Editing a minibinder against CasB

The target is the CRISPR system CASCADE complex protein CasB, from Thermodesulfobacteriota.

Target sequence: MSALMEFLLRNADNKRVMATLRCGLVESTEMRAWPLLAHLDGIGSSQRARAVRTVAGLFALHPRDCSSGNMGTVCRQLCGSDETPWASGLGADDSPGPMGRRFLYLLNADREEICGRVCRLVRYAGSRDIPVNYTALEKDLSEWPRAREAWAAAFWAPVADETAENGGEAS

Starting binder: MDFDFDDRDENEEALEQLIDLIEDGKLNDPQLREAMRFARRAARRGGISRPLARRFEAAARRRLRH

The two are predicted to dock like this:
Amino acid sequence: MSALMEFLLRNADNKRVMATLRCGLVESTEMRAWPLLAHLDGIGSSQRARAVRTVAGLFALHPRDCSSGNMGTVCRQLCGSDETPWASGLGADDSPGPMGRRFLYLLNADREEICGRVCRLVRYAGSRDIPVNYTALEKDLSEWPRAREAWAAAFWAPVADETAENGGEAS
Amino acid sequence: MDFDFDDRDENEEALEQLIDLIEDGKLNDPQLREAMRFARRAARRGGISRPLARRFEAAARRRLRH
Repeated sequence: MSALMEFLLRNADNKRVMATLRCGLVESTEMRAWPLLAHLDGIGSSQRARAVRTVAGLFALHPRDCSSGNMGTVCRQLCGSDETPWASGLGADDSPGPMGRRFLYLLNADREEICGRVCRLVRYAGSRDIPVNYTALEKDLSEWPRAREAWAAAFWAPVADETAENGGEAS
Repeated sequence: MDFDFDDRDENEEALEQLIDLIEDGKLNDPQLREAMRFARRAARRGGISRPLARRFEAAARRRLRH
């Protein structure tokens, strides 16, 4: 567990700290979070600093942490009942569904854009009470775009249990 | 959601906290340079007072000389 996540979990019930960290998500108020995040690399405009402020602020908005998965996992859970991304290549007309289009837009982000695009999707996850692996998100945003393929794999992964149980004509 | 927060008071409180951190030696040189850039922009936009922004820059420059 990272020093950032230890700090966030220790302070999760501190309303003043959480309110201050949410200010780090908006450029005009981001300096308000800098004193709390100075020892955690959260000051300035570097990719790492933006990742730290983004994770801290999103945790403060949506404090549902989990230990597995990535943003591909989160976005997969956001799909409506009619959208099955793992099966998107089964039909002749392989247009992505609504969440697939939003996820592709996320994946196309560069280092400067990724934190803002993630914020929109995590806010949506919060409205649906879907947990986020903030430890993985901290690493993935700090090193973006290294995680791009892993996020894609999680979003479009086939349902292994269904394919494994009937190994006969399954192809 | 939106108390009528006085952005000036909250911004100035944060800048005073950053001054304390600078004086305690808790910011490195890249952090000091980034904080100075931000304080200058905030002062130009009226988000903090110019005297406080000048105090911040003075503290940061003293630290950077060492």

All structures and binding outcomes here are computed predictions, not assay results.

Can changing the binder's glutamate 10 to serine, glutamine 31 to phenylalanine and alanine 35 to serine be regarded as beneficial? Glu10 forms a salt bridge with target Arg32, Gln31 hydrogen-bonds to target Ala38's backbone, and Ala35 meets target Trp34.

Prediction: No, it is highly detrimental, and no reliable pose emerges. Losing both polar links may be responsible. The starting design remains the baseline.

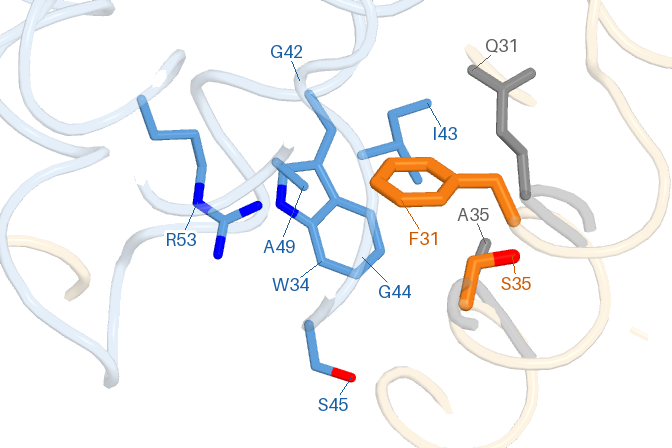
Binder Phe31 and Ser35 overlaid on the earlier pose near target Trp34 and Ile43, with old side chains gray, new ones orange and target residues blue. These views use one predicted model apiece and draw its polar contacts as dashes; the description keeps to bonds found in a majority of the models.

Does changing asparagine 11 to threonine and arginine 41 to lysine weaken or strengthen binding? Asn11 hydrogen-bonds to target Arg32; Arg41 has no lasting contact.

Prediction: It strengthens binding, giving a new baseline. Thr11 only grazes target Met31, Lys41 stays free, and binder Glu34 loses its hydrogen bond to target Ser45. These contacts do not explain the gain.

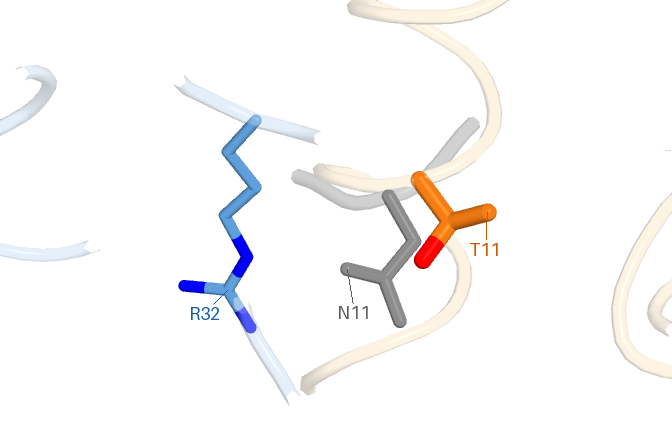
Asparagine 11 to threonine, with target Arg32.

Please excuse the basic question, but what does changing methionine 1 to asparagine, arginine 8 to leucine, alanine 35 to valine and leucine 64 to isoleucine do to affinity? Only Ala35 touches the target, lightly, at Trp34.

Prediction: It raises affinity, and all four edits are kept. Val35 nestles against target Trp34 and Ile43, while the others make no contact. Fuller hydrophobic packing is a plausible reason, though valine is not tested alone.

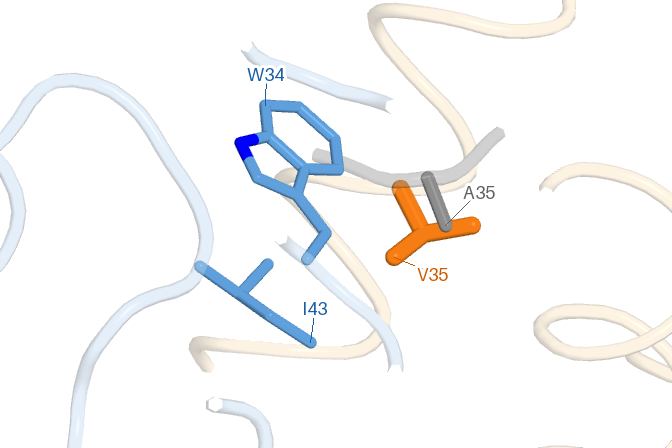
Alanine 35 to valine, with target Trp34 and Ile43.

Is changing alanine 14 to glycine, leucine 27 to methionine and glutamate 34 to histidine favourable or unfavourable? On the target, Ala14 meets Met31 and Arg32, Leu27 brushes Ala38 and Ile43, and Glu34 lies against Gly44.

Prediction: Very unfavourable, with no dependable pose, so the baseline stands. Glycine may loosen the first helix, among other possible causes.

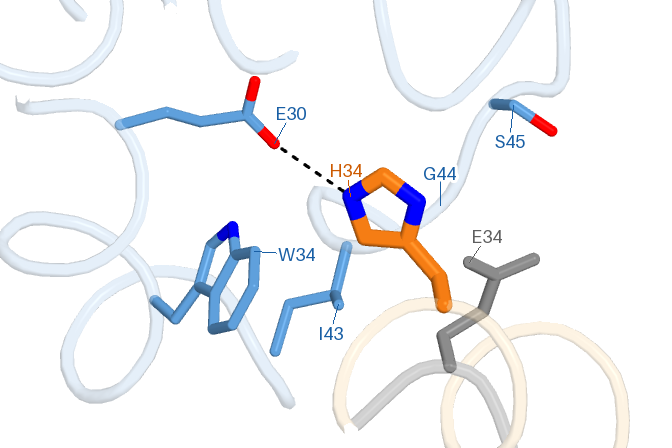
Glutamate 34 to histidine, near target Gly44 and Ser45.

Does changing aspartate 6 to tyrosine, threonine 11 to tryptophan and phenylalanine 38 to isoleucine hurt or help? Asp6 is free, Thr11 now hydrogen-bonds to target Arg32, and Phe38 rests on target Met31 and Trp34.

Prediction: It hurts badly and is dropped. Tyr6 reaches target Thr29, and Ile38 keeps phenylalanine's partners. Trp11 trades the hydrogen bond for contact with target Met31, which binder Leu15 loses, suggesting that the bulky ring disturbs the fit.

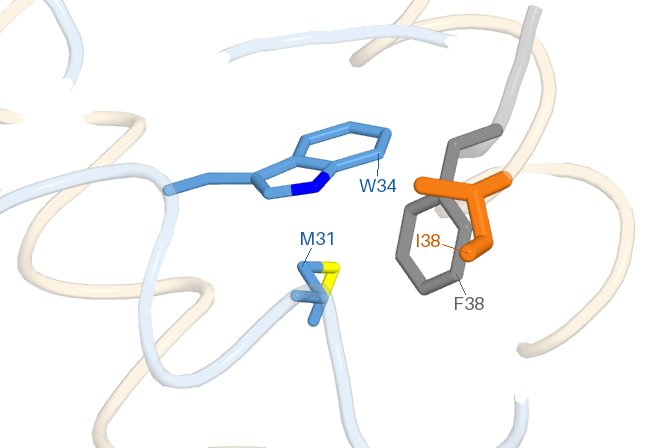
Phenylalanine 38 to isoleucine, with target Met31 and Trp34.

Can changing alanine 14 to glutamine and glutamine 17 to tyrosine be considered beneficial? Ala14 sits against target Met31 and Arg32, and Gln17 against target Pro35.

Prediction: No, it is strongly detrimental and is discarded. The pose is uncertain; position 14 may lack room for glutamine.

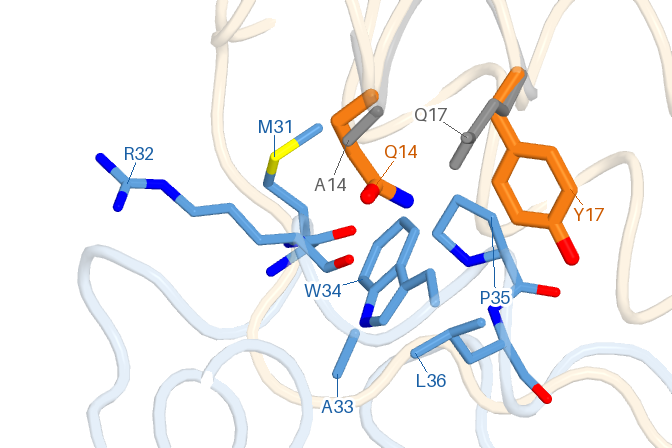
Binder Gln14 and Tyr17 overlaid on the earlier pose, near target Met31, Arg32 and Pro35.

Does changing glutamate 10 to leucine, alanine 14 to glycine, leucine 18 to serine and leucine 27 to valine weaken or strengthen binding? Glu10 and Ala14 both meet target Arg32, Leu18 covers target Trp34 and Pro35, and Leu27 skims target Ala38 and Ile43.

Prediction: It weakens binding greatly, leaving no credible pose, and the baseline holds. Removing a charge pair and hydrophobic surface together probably costs too much.

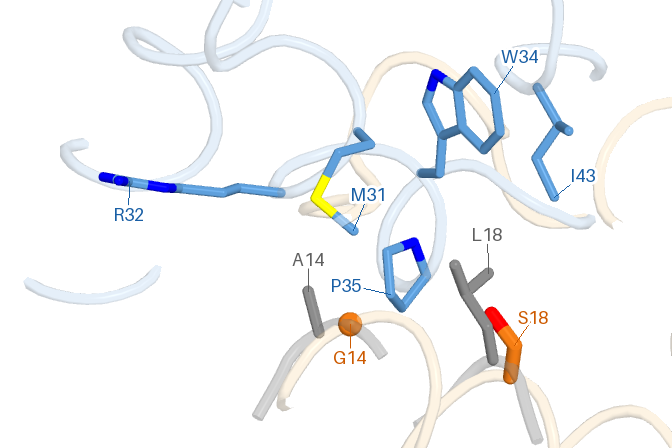
Binder Ser18 and Gly14 overlaid on the earlier pose, near target Met31, Trp34 and Pro35.

What does changing aspartate 6 to glutamate, alanine 14 to leucine, glutamine 17 to methionine and glutamate 34 to histidine do to affinity? Asp6 is free; on the target, Ala14 meets Met31 and Arg32, Gln17 meets Pro35, and Glu34 meets Gly44.

Prediction: It reduces affinity sharply, and nothing is kept. No clear pose forms. Crowding at position 14 is one candidate, and His34 another.

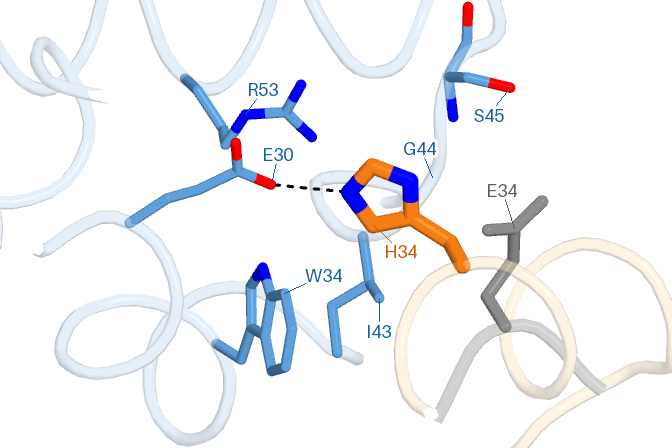
Glutamate 34 to histidine, near target Trp34, Gly44 and Arg53.

State whether changing aspartate 6 to lysine and leucine 18 to alanine is favourable or unfavourable. Asp6 has no stable partner, while Leu18 lies across target Trp34 and Pro35.

Prediction: Highly unfavourable, with no trustworthy pose, so both are dropped. Alanine, like serine earlier, is probably too short to cover those rings, though the charge reversal could contribute.

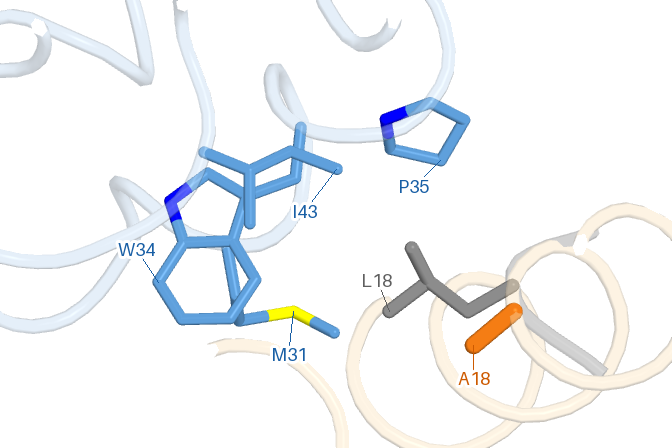
Binder Ala18 overlaid on the earlier pose, near target Trp34 and Pro35.

Say whether changing phenylalanine 5 to aspartate, aspartate 6 to isoleucine and glutamate 34 to asparagine hurts or helps. Only Glu34 has a regular target partner, Gly44.

Prediction: It hurts severely, and the baseline stays. The binder finds no settled pose. Asparagine, like histidine, removes a negative charge near target Arg53, which might matter.

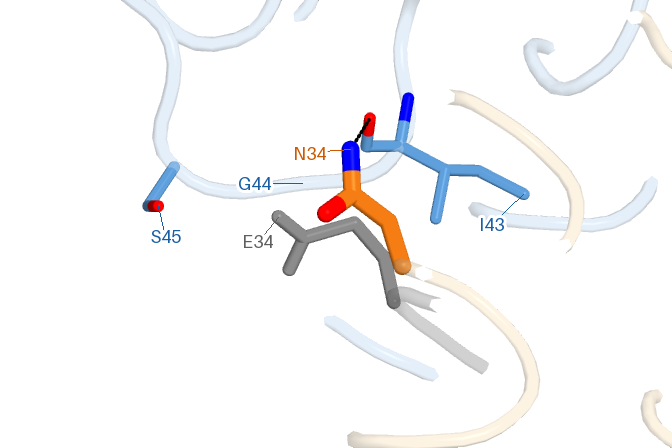
Glutamate 34 to asparagine, with target Ile43, Gly44 and Ser45.

Can changing glutamine 17 to phenylalanine, glycine 47 to tyrosine and arginine 62 to lysine be regarded as beneficial? Gln17 touches target Pro35; the other two make no lasting contact.

Prediction: Yes, it is beneficial, and this becomes the baseline. Phe17 covers target Pro35 and Leu36. Tyr47, in a loop, lies against target Glu27 and Ser28 and hydrogen-bonds to the glutamate; Lys62 stays free. The pose shifts, bringing binder Phe3 and Asp7 to target Arg22 while binder Glu10 loses its salt bridge. The new rings plausibly help by broadening the interface.

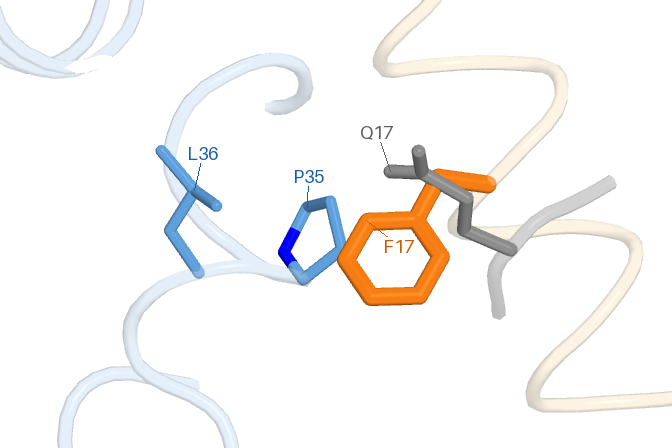
Glutamine 17 to phenylalanine, with target Pro35 and Leu36.

Does changing phenylalanine 3 to proline, aspartate 7 to proline and alanine 14 to leucine weaken or strengthen binding? On the target, Phe3 touches Arg22 and Cys23, Asp7 pairs with Arg22's charge, and Ala14 meets Arg32.

Prediction: It weakens binding drastically and is set aside, with no convincing pose. Pro7 may disrupt the first helix, or Leu14 may crowd the interface.

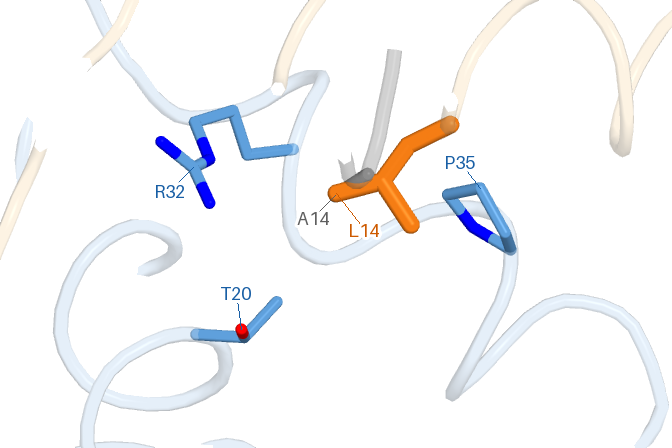
Alanine 14 to leucine, with target Thr20, Arg32 and Pro35.

What happens to affinity on changing leucine 8 to isoleucine, glutamate 12 to lysine, leucine 21 to methionine and tyrosine 47 to arginine? On the target, Leu8 contacts Thr29 and Arg32, Glu12 grazes Arg32, Leu21 meets Pro35, and Tyr47 holds Glu27 and Ser28.

Prediction: It falls steeply, the pose is unresolved, and the baseline remains. Placing lysine beside an arginine and losing the tyrosine ring are both suspects.

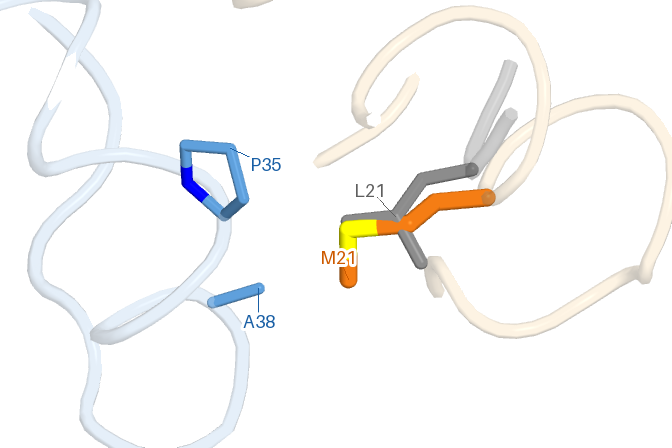
Leucine 21 to methionine, with target Pro35 and Ala38.

Is changing alanine 39 to phenylalanine and tyrosine 47 to alanine favourable or unfavourable? Ala39 brushes target Met31; Tyr47 contacts target Glu27 and Ser28.

Prediction: Very unfavourable, so neither is retained. Neither new residue holds the target, and the binder shifts, losing its contacts with target Arg22. Tyr47 may anchor the pose, although Phe39's bulk could also be responsible.

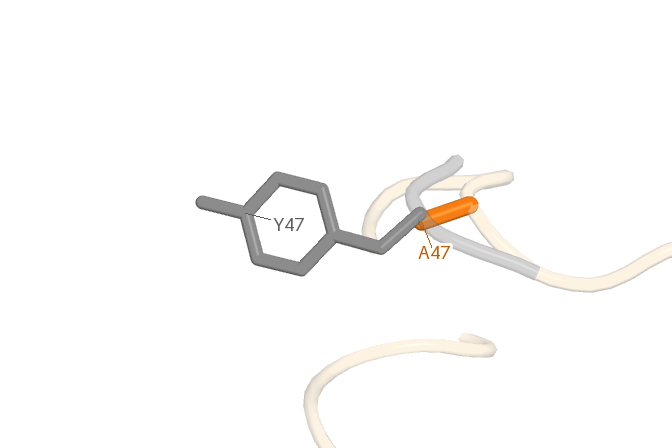
Tyrosine 47 to alanine, with the old binder overlaid on the new pose and no target residue close enough to draw.

Does changing phenylalanine 3 to tyrosine, glutamine 31 to arginine, glutamate 34 to isoleucine and valine 35 to leucine hurt or help? On the target, Phe3 meets Arg22 and Cys23, Gln31 hydrogen-bonds to Ala38's backbone, Glu34 meets Gly44, and Val35 meets Trp34.

Prediction: It hurts greatly and is abandoned. No reliable pose appears, perhaps because three neighbouring contacts on the second helix change at once.

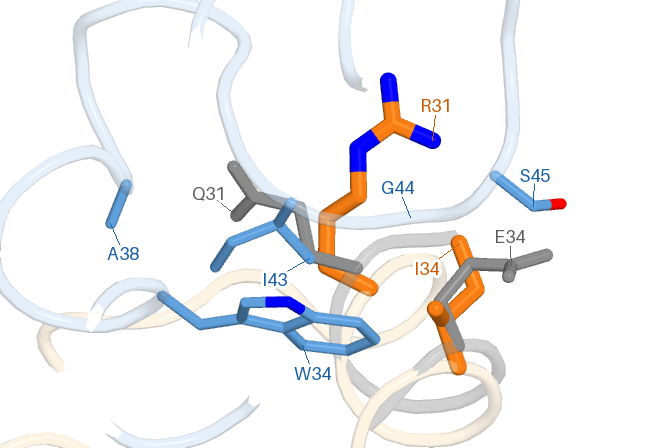
Binder Arg31 and Ile34 overlaid on the earlier pose, near target Ala38, Ile43 and Gly44.

Can changing phenylalanine 3 to proline alone be considered beneficial? Phe3, in the opening loop, rests on target Arg22 and Cys23.

Prediction: Yes, and it gives a new baseline. Pro3 makes no lasting contact, and binder Phe17 leaves target Leu36, but binder Leu18 regains target Trp34 and binder Phe38 reaches target Glu27. Releasing the loop may let the helices seat better. This also points to Pro7 or Leu14 as the trouble in the earlier round containing Pro3.

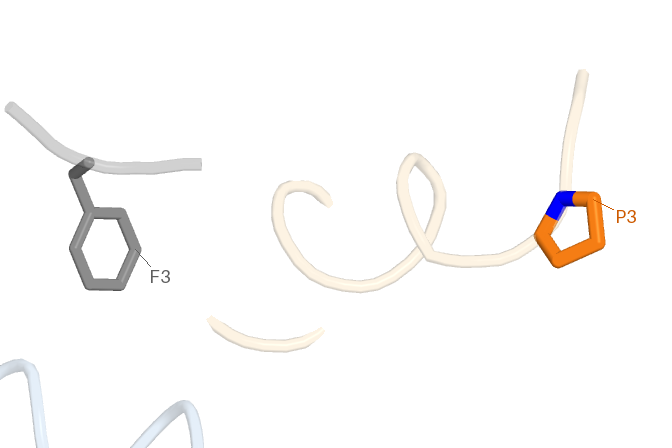
Phenylalanine 3 to proline, with the old binder overlaid on the new pose and no target residue within drawing range.

Does changing glutamate 12 to lysine alone weaken or strengthen binding? Glu12 lies against target Arg32.

Prediction: It weakens binding greatly and is not kept. Lys12 loses the contact, and the pose shifts, pulling binder Thr11 off target Ala19, Thr20 and Cys23. Repulsion from the arginine is a likely cause, and may also explain the earlier round containing Lys12.

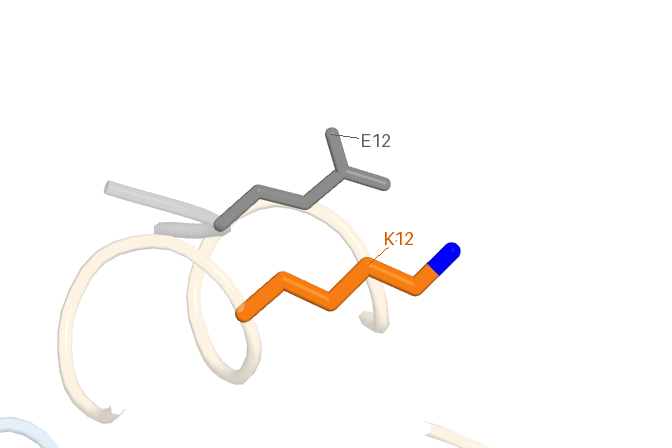
Glutamate 12 to lysine, with the old binder overlaid on the new pose and no target residue near enough to show.

The best design is the baseline reached by changing phenylalanine 3 to proline alone. It is predicted to bind far better than the start, through a confidently modelled interface.

Final binder: NDPDFDDLDETEEALEFLIDLIEDGKLNDPQLREVMRFARKAARRGYISRPLARRFEAAARKRIRH

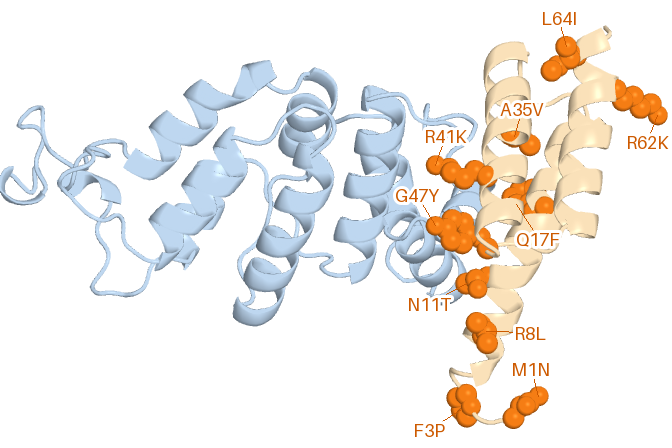
The final complex, with the target pale blue, the binder pale orange and side chains that differ from the start as orange spheres.

What does this target want from a binder? The predictions favor hydrophobic cover for its Met31, Trp34 and Pro35, supplied by binder Leu15, Phe17, Leu18, Leu21, Val35 and Phe38. Around target Arg32 they favor a compact, hydrogen-bonding Thr11, an acidic Glu12 and a small Ala14, with binder Glu13 pairing with target Arg16. Target Glu27 takes salt bridges from binder Lys41 and Arg45 and a hydrogen bond from binder Tyr47. Binder Gln31 and Glu34 hold the edge at target Ala38, Ile43 and Gly44.

The clearest predicted liability is lysine at binder position 12. Shrinking Leu18 or replacing Ala14, Gln31, Glu34 or Tyr47 also looks risky, though those edits are only tested alongside others.